A protein surface that mixes exposed charges with small hydrophobic patches poses a double problem: a binder must cover the nonpolar groups closely while leaving each nearby charge with either water or a partner. The site considered here, formed mainly by a helix and a neighboring strand, belongs to the ribosomal protein L7Ae/L30e/S12e/Gadd45 domain-containing protein of Yanshouia hominis.

Target sequence: MKGNLLGLLNICRKAGKLKLGFDPAAASLGRDAQLLLFTADVSPKTKARMLQKAEGLPVKALDLTETSDTVYHTIGKRVAVMAVTDKGLAERAAALHSTDAQAVQTDTTNG

Starting nanobody: QVQLVESGGGLVQAGGSLRLSCAASGSTSGIFLYGWYRQAPGKQRELVATIIGDDVIDYADSVKGRFTISRDNAKNTVYLQMNSLKPEDTAVYYCRHLGLRGIDIETYWGQGTQVTVSS

Computed backbone of the complex, before any changes:
């Protein structure tokens, strides 16, 4: 149940549709990259670098709630940045993320 | 949509100071990176300073120790305090915001403010 998004990412990896790490993800930009993924512990500079490289390209991005350590234990490589390169799988990943984001969203605007 | 307006540029003597402001209007929900860039005549636009949130700050080597980037979240404004200005700092200075709206990557630029440092 928990880790449904990570399970989907493992399916992407087995299908050859998951780029693991900054450089492979960056190389897929402007080619077949559909969705960028950042782990919860990605450095802000690394995330900013990747998003700037993606500027103007038809690619989406999302923040995982899982850390690079959890990715290592599920996917087999310790990385903070990934890219899904299949449109259908990317859409499924975005849908799972949207459901999770809605469930976690709370009002935290007290000053 | 976010609209950025820079102000505070002008003519200043070498060794002087200026404070640039970048006021954001519109929805700034999802903005997480704030930056200042500059472009001198005939040169490429270059990074000057960035801040991510309130606490991850980086500077170009050429401005370290002289420039300070900061944010006032209540005013939706980003500042660049420029001290010990040199003629080499002469450029149009641009403000940049980067963020995510849902899963969409959005980047915003201001129209720029001129800084001229005379010797």

All structures were computed, and every verdict on binding was a prediction from a modeled interface, not a measurement. Residues are numbered sequentially along each chain, without an antibody scheme. Each design was built on and compared with the current lead, initially the starting nanobody.

Changing aspartate 58 to glycine in CDR2 made predicted binding about the same. The aspartate had formed a salt bridge with the target's Lys45, whereas glycine kept no lasting contact. That bridge was apparently dispensable, perhaps because water competes well for exposed charges.

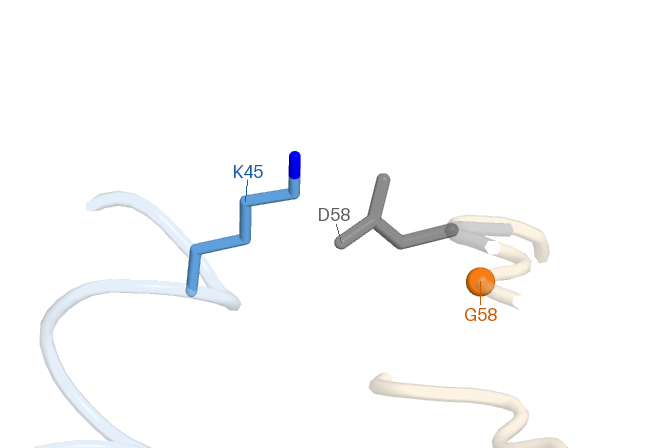
Aspartate 58 to glycine beside the target's Lys45, with old side chains in gray, new in orange and target residues in blue. Only one of the repeated predictions is pictured each time, with dashes for its possible hydrogen bonds; the discussion ignores those that don't recur across predictions.

The next design combined leucine 33 to threonine in CDR1 with leucine 100 to tryptophan in CDR3. Predicted affinity worsened greatly. The leucines had rested on the target's Ala48 and Ala61, respectively, and the altered binder could not be placed reliably. Added polarity, added bulk or both might have been responsible.

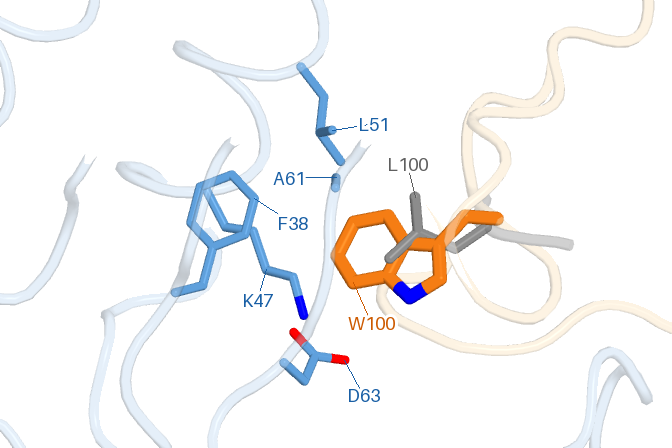
Leucine 100 to tryptophan, with the target's Phe38, Leu51 and Ala61.

With isoleucine 52 changed to proline in CDR2, the binder was expected to bind about as tightly. Isoleucine had spanned the target's Pro44, Lys45 and Ala48, while the compact proline ring reached only Lys45. The smaller footprint was tolerated, but the current lead stood.

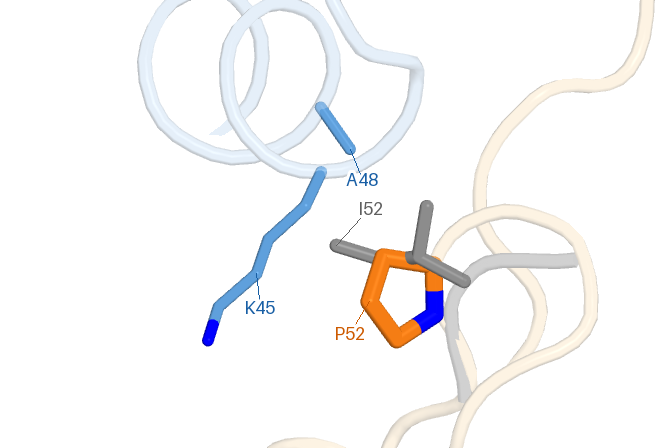
Isoleucine 52 to proline near the target's Lys45 and Ala48, with the old binder superimposed on the new pose.

Once arginine 96 was changed to serine in CDR3, the predicted strength of the interaction was roughly preserved. Serine gave up a hydrogen bond to the target's Gln52 and a salt bridge to its Glu55. The binder shifted, however, and its Leu98 settled against that glutamate, possibly compensating.

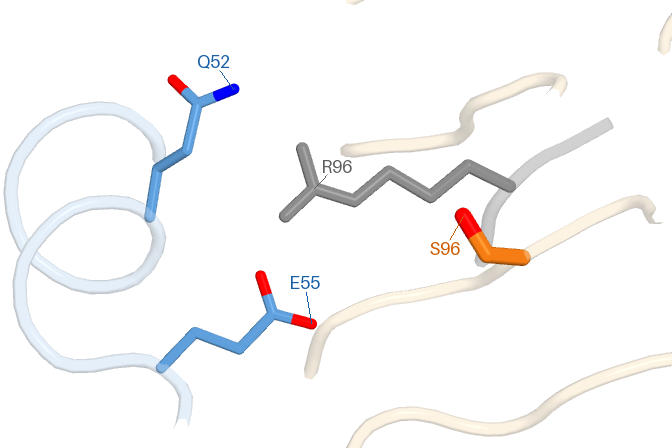
Arginine 96 to serine, with the target's Gln52 and Glu55.

Changing valine 56 to aspartate in CDR2 was a predicted gain for binding. Valine had made no persistent contact, but aspartate lay against the target's Lys45 and formed a salt bridge with it. An acid at this position probably met the lysine's positive charge at little cost to existing packing. This design became the current lead.

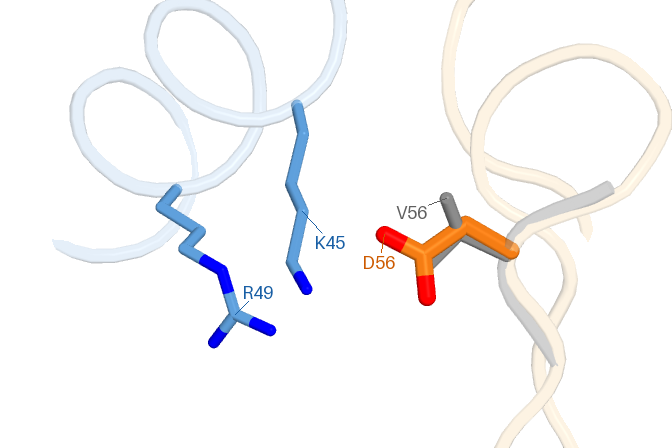
Valine 56 to aspartate near the target's Lys45 and Arg49, with the old binder superimposed on the new pose.

After changing isoleucine 52 to threonine and aspartate 56 to glutamate, predicted affinity was lower. Threonine only grazed the target's Ala48, where isoleucine had packed, and glutamate touched its Lys45 without a salt bridge. The binder's Phe32 also lost contact with the target's Ala48 and Leu51. Poorer packing and an overlong acid were both plausible causes.

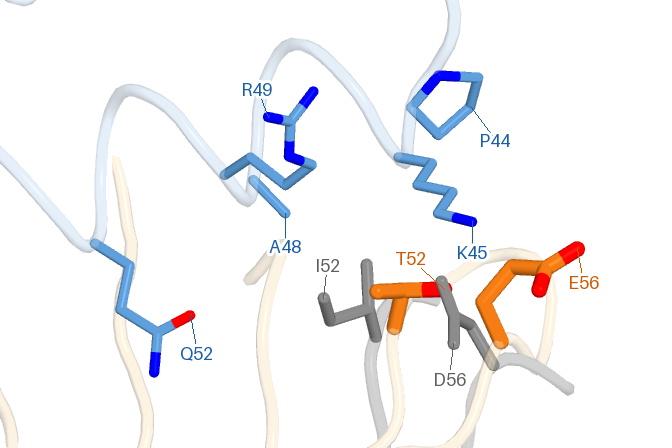
Isoleucine 52 to threonine and aspartate 56 to glutamate, with the target's Pro44, Lys45 and Ala48.

Changing threonine 28 to serine in CDR1 and isoleucine 105 to threonine in CDR3 made predicted binding much weaker. No dependable pose emerged. The binder's Thr28 had lacked a steady partner, whereas its Ile105 had covered the target's Leu51 and Ala61. A hydroxyl on that nonpolar patch was the likelier cause, although neither change was tested alone.

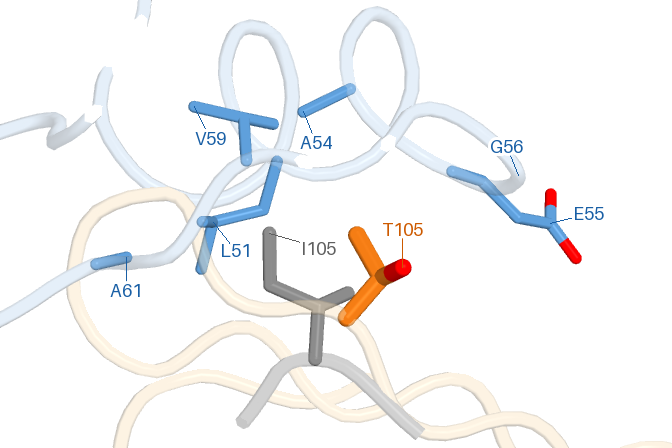
Isoleucine 105 to threonine near the target's Leu51 and Ala61, with the variant superimposed on the earlier pose.

Another design changed arginine 96 to histidine. Predicted affinity was essentially maintained. A hydrogen bond replaced the salt bridge to the target's Glu55, suggesting, as serine had, that this position did not require a positive charge. Arginine was retained.

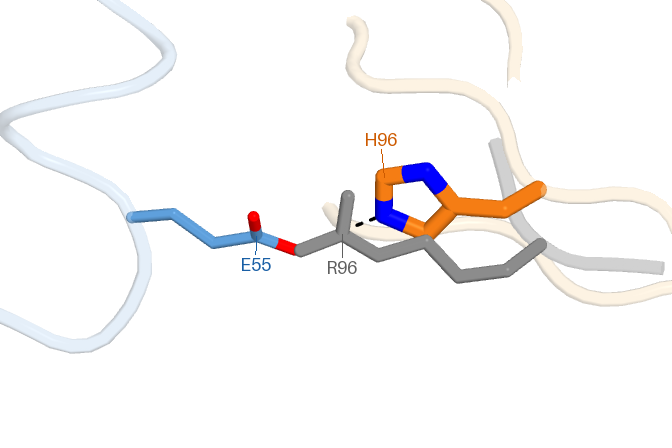
Arginine 96 to histidine beside the target's Glu55.

With leucine 100 changed to isoleucine, the binder was expected to hold about as tightly. Leucine had touched the target's Ala61, and isoleucine also reached its Phe38, Lys47 and Leu51. The binder's Ile103 meanwhile moved its packing from the target's Ala61 to Ala94. The contacts did not explain why broader coverage brought no benefit.

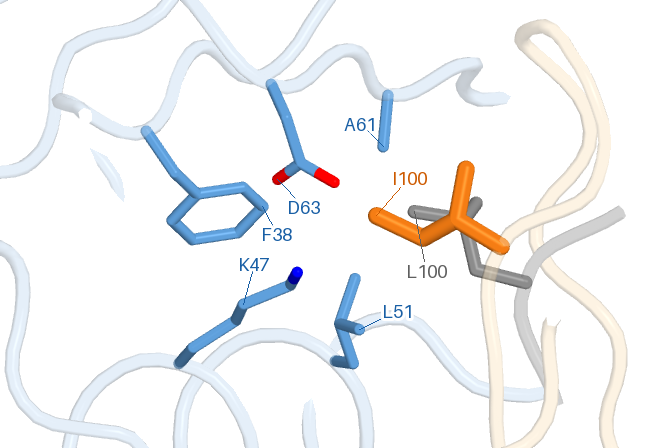
Leucine 100 to isoleucine, with the target's Phe38, Lys47, Leu51 and Ala61.

Once leucine 98 was changed to tyrosine in CDR3, the predicted interaction was severely undermined. Leucine had fitted against the target's Gln52 and Glu55, but the tyrosine variant found no convincing placement. Although those neighbors are polar, the space beside them was probably too confined for a rigid phenol ring.

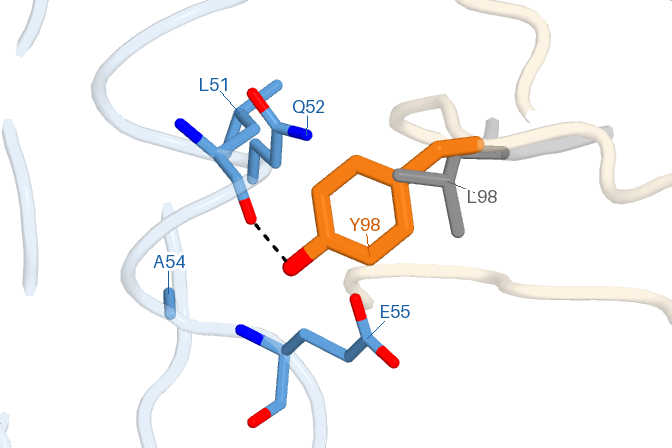
Leucine 98 to tyrosine, with the target's Leu51, Gln52 and Glu55.

Taken together, leucine 100 to methionine and threonine 107 to serine, both in CDR3, were a gain for modeled binding. Methionine kept leucine's contact with the target's Ala61 and added its Leu51 and Leu62. Serine packed against and hydrogen-bonded to the target's Glu55, which threonine had only brushed. Elsewhere, the binder's Tyr37 gained a hydrogen bond to the target's Gln52, and the binder's Asp58 paired with the target's Lys45. Unbranched side chains may have allowed closer seating, though neither change could be credited separately. Both entered the current lead.

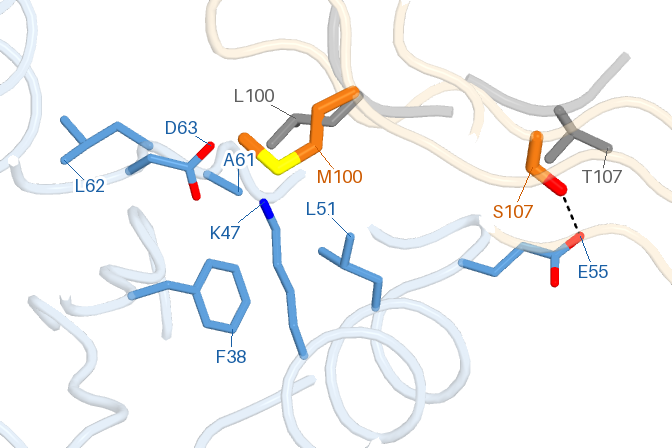
Leucine 100 to methionine and threonine 107 to serine, with the target's Leu51, Glu55, Ala61 and Leu62.

After changing glutamate 106 to alanine in CDR3, computed affinity was about the same. Neither side chain engaged the target consistently, although both flanking residues did. The change was not carried forward.

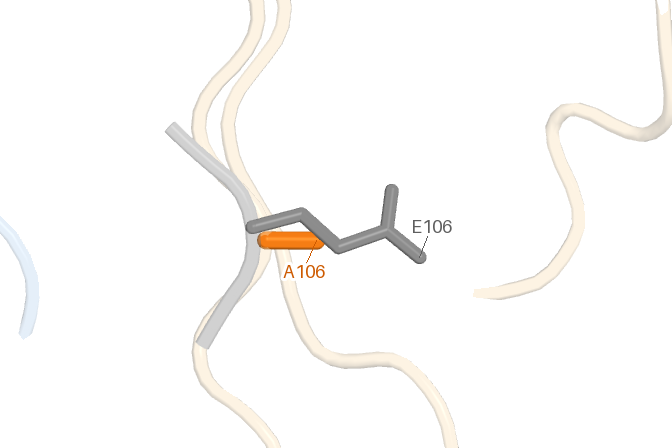
Glutamate 106 to alanine, with no target residue near enough to be drawn.

Changing isoleucine 105 to tryptophan made predicted binding far weaker. Tryptophan still touched the target's Leu51 and Ala61, added its Ala54 and Glu55, and hydrogen-bonded to its Val59 backbone, while the binder's Asp58 lost its salt bridge. These contacts hardly explained so large a loss, though accommodating the indole ring may have strained the fit.

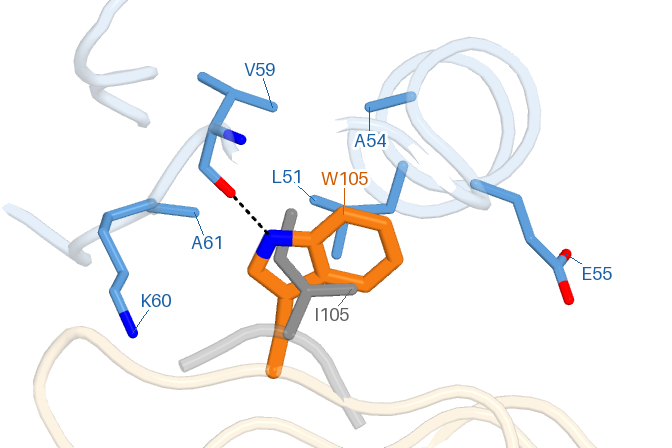
Isoleucine 105 to tryptophan, with the target's Leu51, Ala54, Glu55, Val59 and Ala61.

The following design changed serine 107 to lysine. Predicted affinity worsened sharply. Lysine replaced serine's hydrogen bond to the target's Glu55 with a salt bridge. However, the binder's Tyr37 and Trp109 lost hydrogen bonds to the target's Gln52 and Glu55, respectively, and the binder's Met100 left the target's Leu62. The long side chain seemed to win its ion pair by disturbing the surrounding interface.

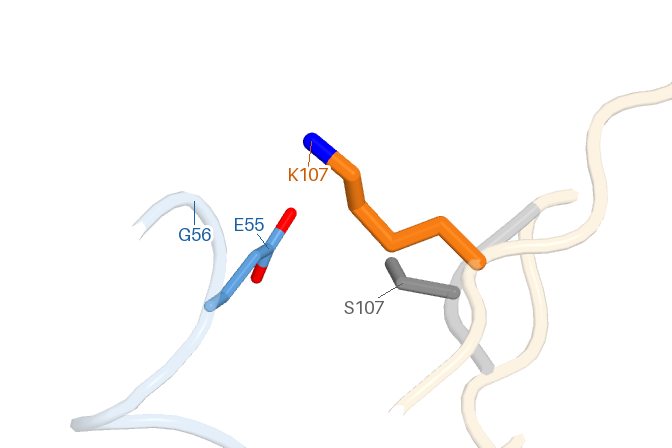
Serine 107 to lysine, with the target's Glu55 and Gly56.

With arginine 96 changed to asparagine and glycine 102 to phenylalanine in CDR3, the binder was expected to bind much less tightly. Asparagine lost the bridge to the target's Glu55. Glycine had skimmed the target's Ala61, whereas phenylalanine reached its His97, Ser98 and Ala101. The pose shifted, and the binder's Phe32, Tyr37 and Asp58 lost contacts. Earlier tolerance at position 96 pointed toward the new ring as the cause, without proving it.

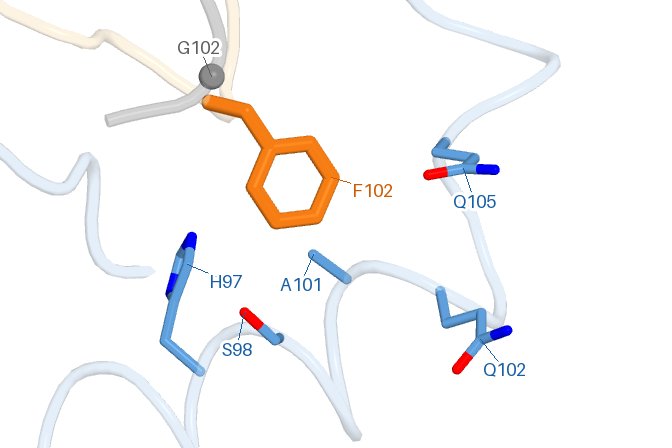
Glycine 102 to phenylalanine, with the target's His97, Ser98 and Ala101.

Once phenylalanine 32 was changed to isoleucine in CDR1, the predicted interaction was strengthened. Both side chains covered the target's Lys47 and Ala48, but isoleucine reached its Pro44 in place of Leu51. The binder's Leu33 gained contact with the target's Ala48, although the binder's Tyr37 lost its hydrogen bond. A smaller aliphatic group probably suited this end of the helix better. This design became the current lead.

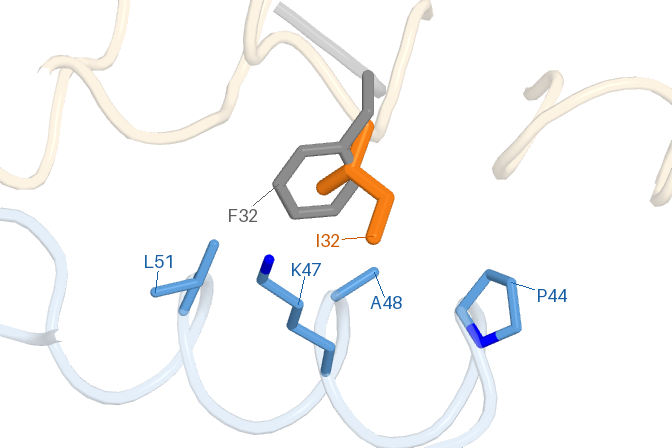
Phenylalanine 32 to isoleucine, with the target's Pro44, Lys47, Ala48 and Leu51.

Changing isoleucine 32 to tryptophan along with leucine 33 to phenylalanine was a large predicted loss for binding. Tryptophan exchanged the target's Pro44 for its Leu51, and phenylalanine kept the target's Ala48 but lost its Gln52. The rings may have crowded the helix, though their separate effects were unknown.

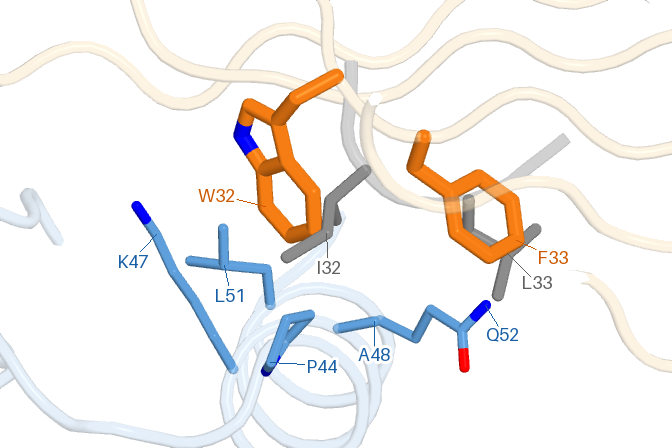
Isoleucine 32 to tryptophan and leucine 33 to phenylalanine, with the target's Pro44, Ala48, Leu51 and Gln52.

The best design overall therefore carried phenylalanine 32 to isoleucine, valine 56 to aspartate, leucine 100 to methionine and threonine 107 to serine. Its interface was modeled with confidence, and its predicted binding was far better than at the start.

Final nanobody: QVQLVESGGGLVQAGGSLRLSCAASGSTSGIILYGWYRQAPGKQRELVATIIGDDDIDYADSVKGRFTISRDNAKNTVYLQMNSLKPEDTAVYYCRHLGMRGIDIESYWGQGTQVTVSS

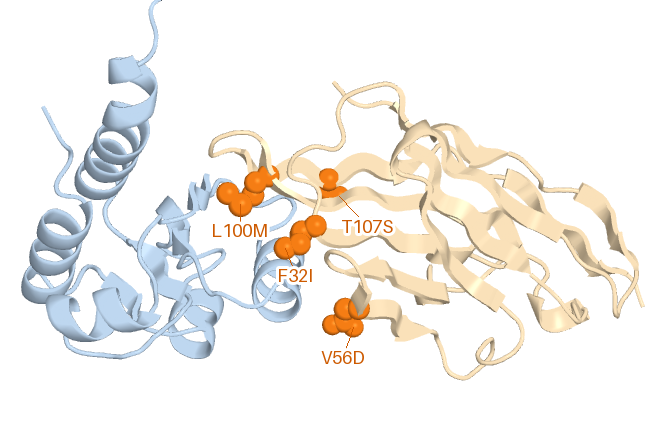
The final complex, with the target in pale blue, the binder in pale orange and the changed side chains as orange spheres.

The predictions favored a binder that covered this target with medium-sized, nonaromatic hydrophobic side chains. The binder's Ile32, Leu33, Ile52 and Leu98 lined the helix, while its Met100 and Ile105 spanned the target's Leu51 and Ala61. The binder's Ile103 added a backbone hydrogen bond to the strand.

Around this core, the predictions favored short polar groups: the binder's Ser107 at the target's Glu55, and its Asp104, never varied, at the target's Lys60. Aspartate at binder position 56 helped when introduced, although its bridge to the target's Lys45 was not among the final model's contacts. Salt bridges from binder positions 58 and 96 appeared replaceable.

The changes to avoid were aromatic rings at binder positions 98 and 105 and lysine at 107. With less certainty, because they came in pairs, the predictions also disfavored added aromatic bulk at 32, 33, 100 and 102, and threonine in place of the core's hydrophobic residues. Fit appeared to matter more than extra contacts.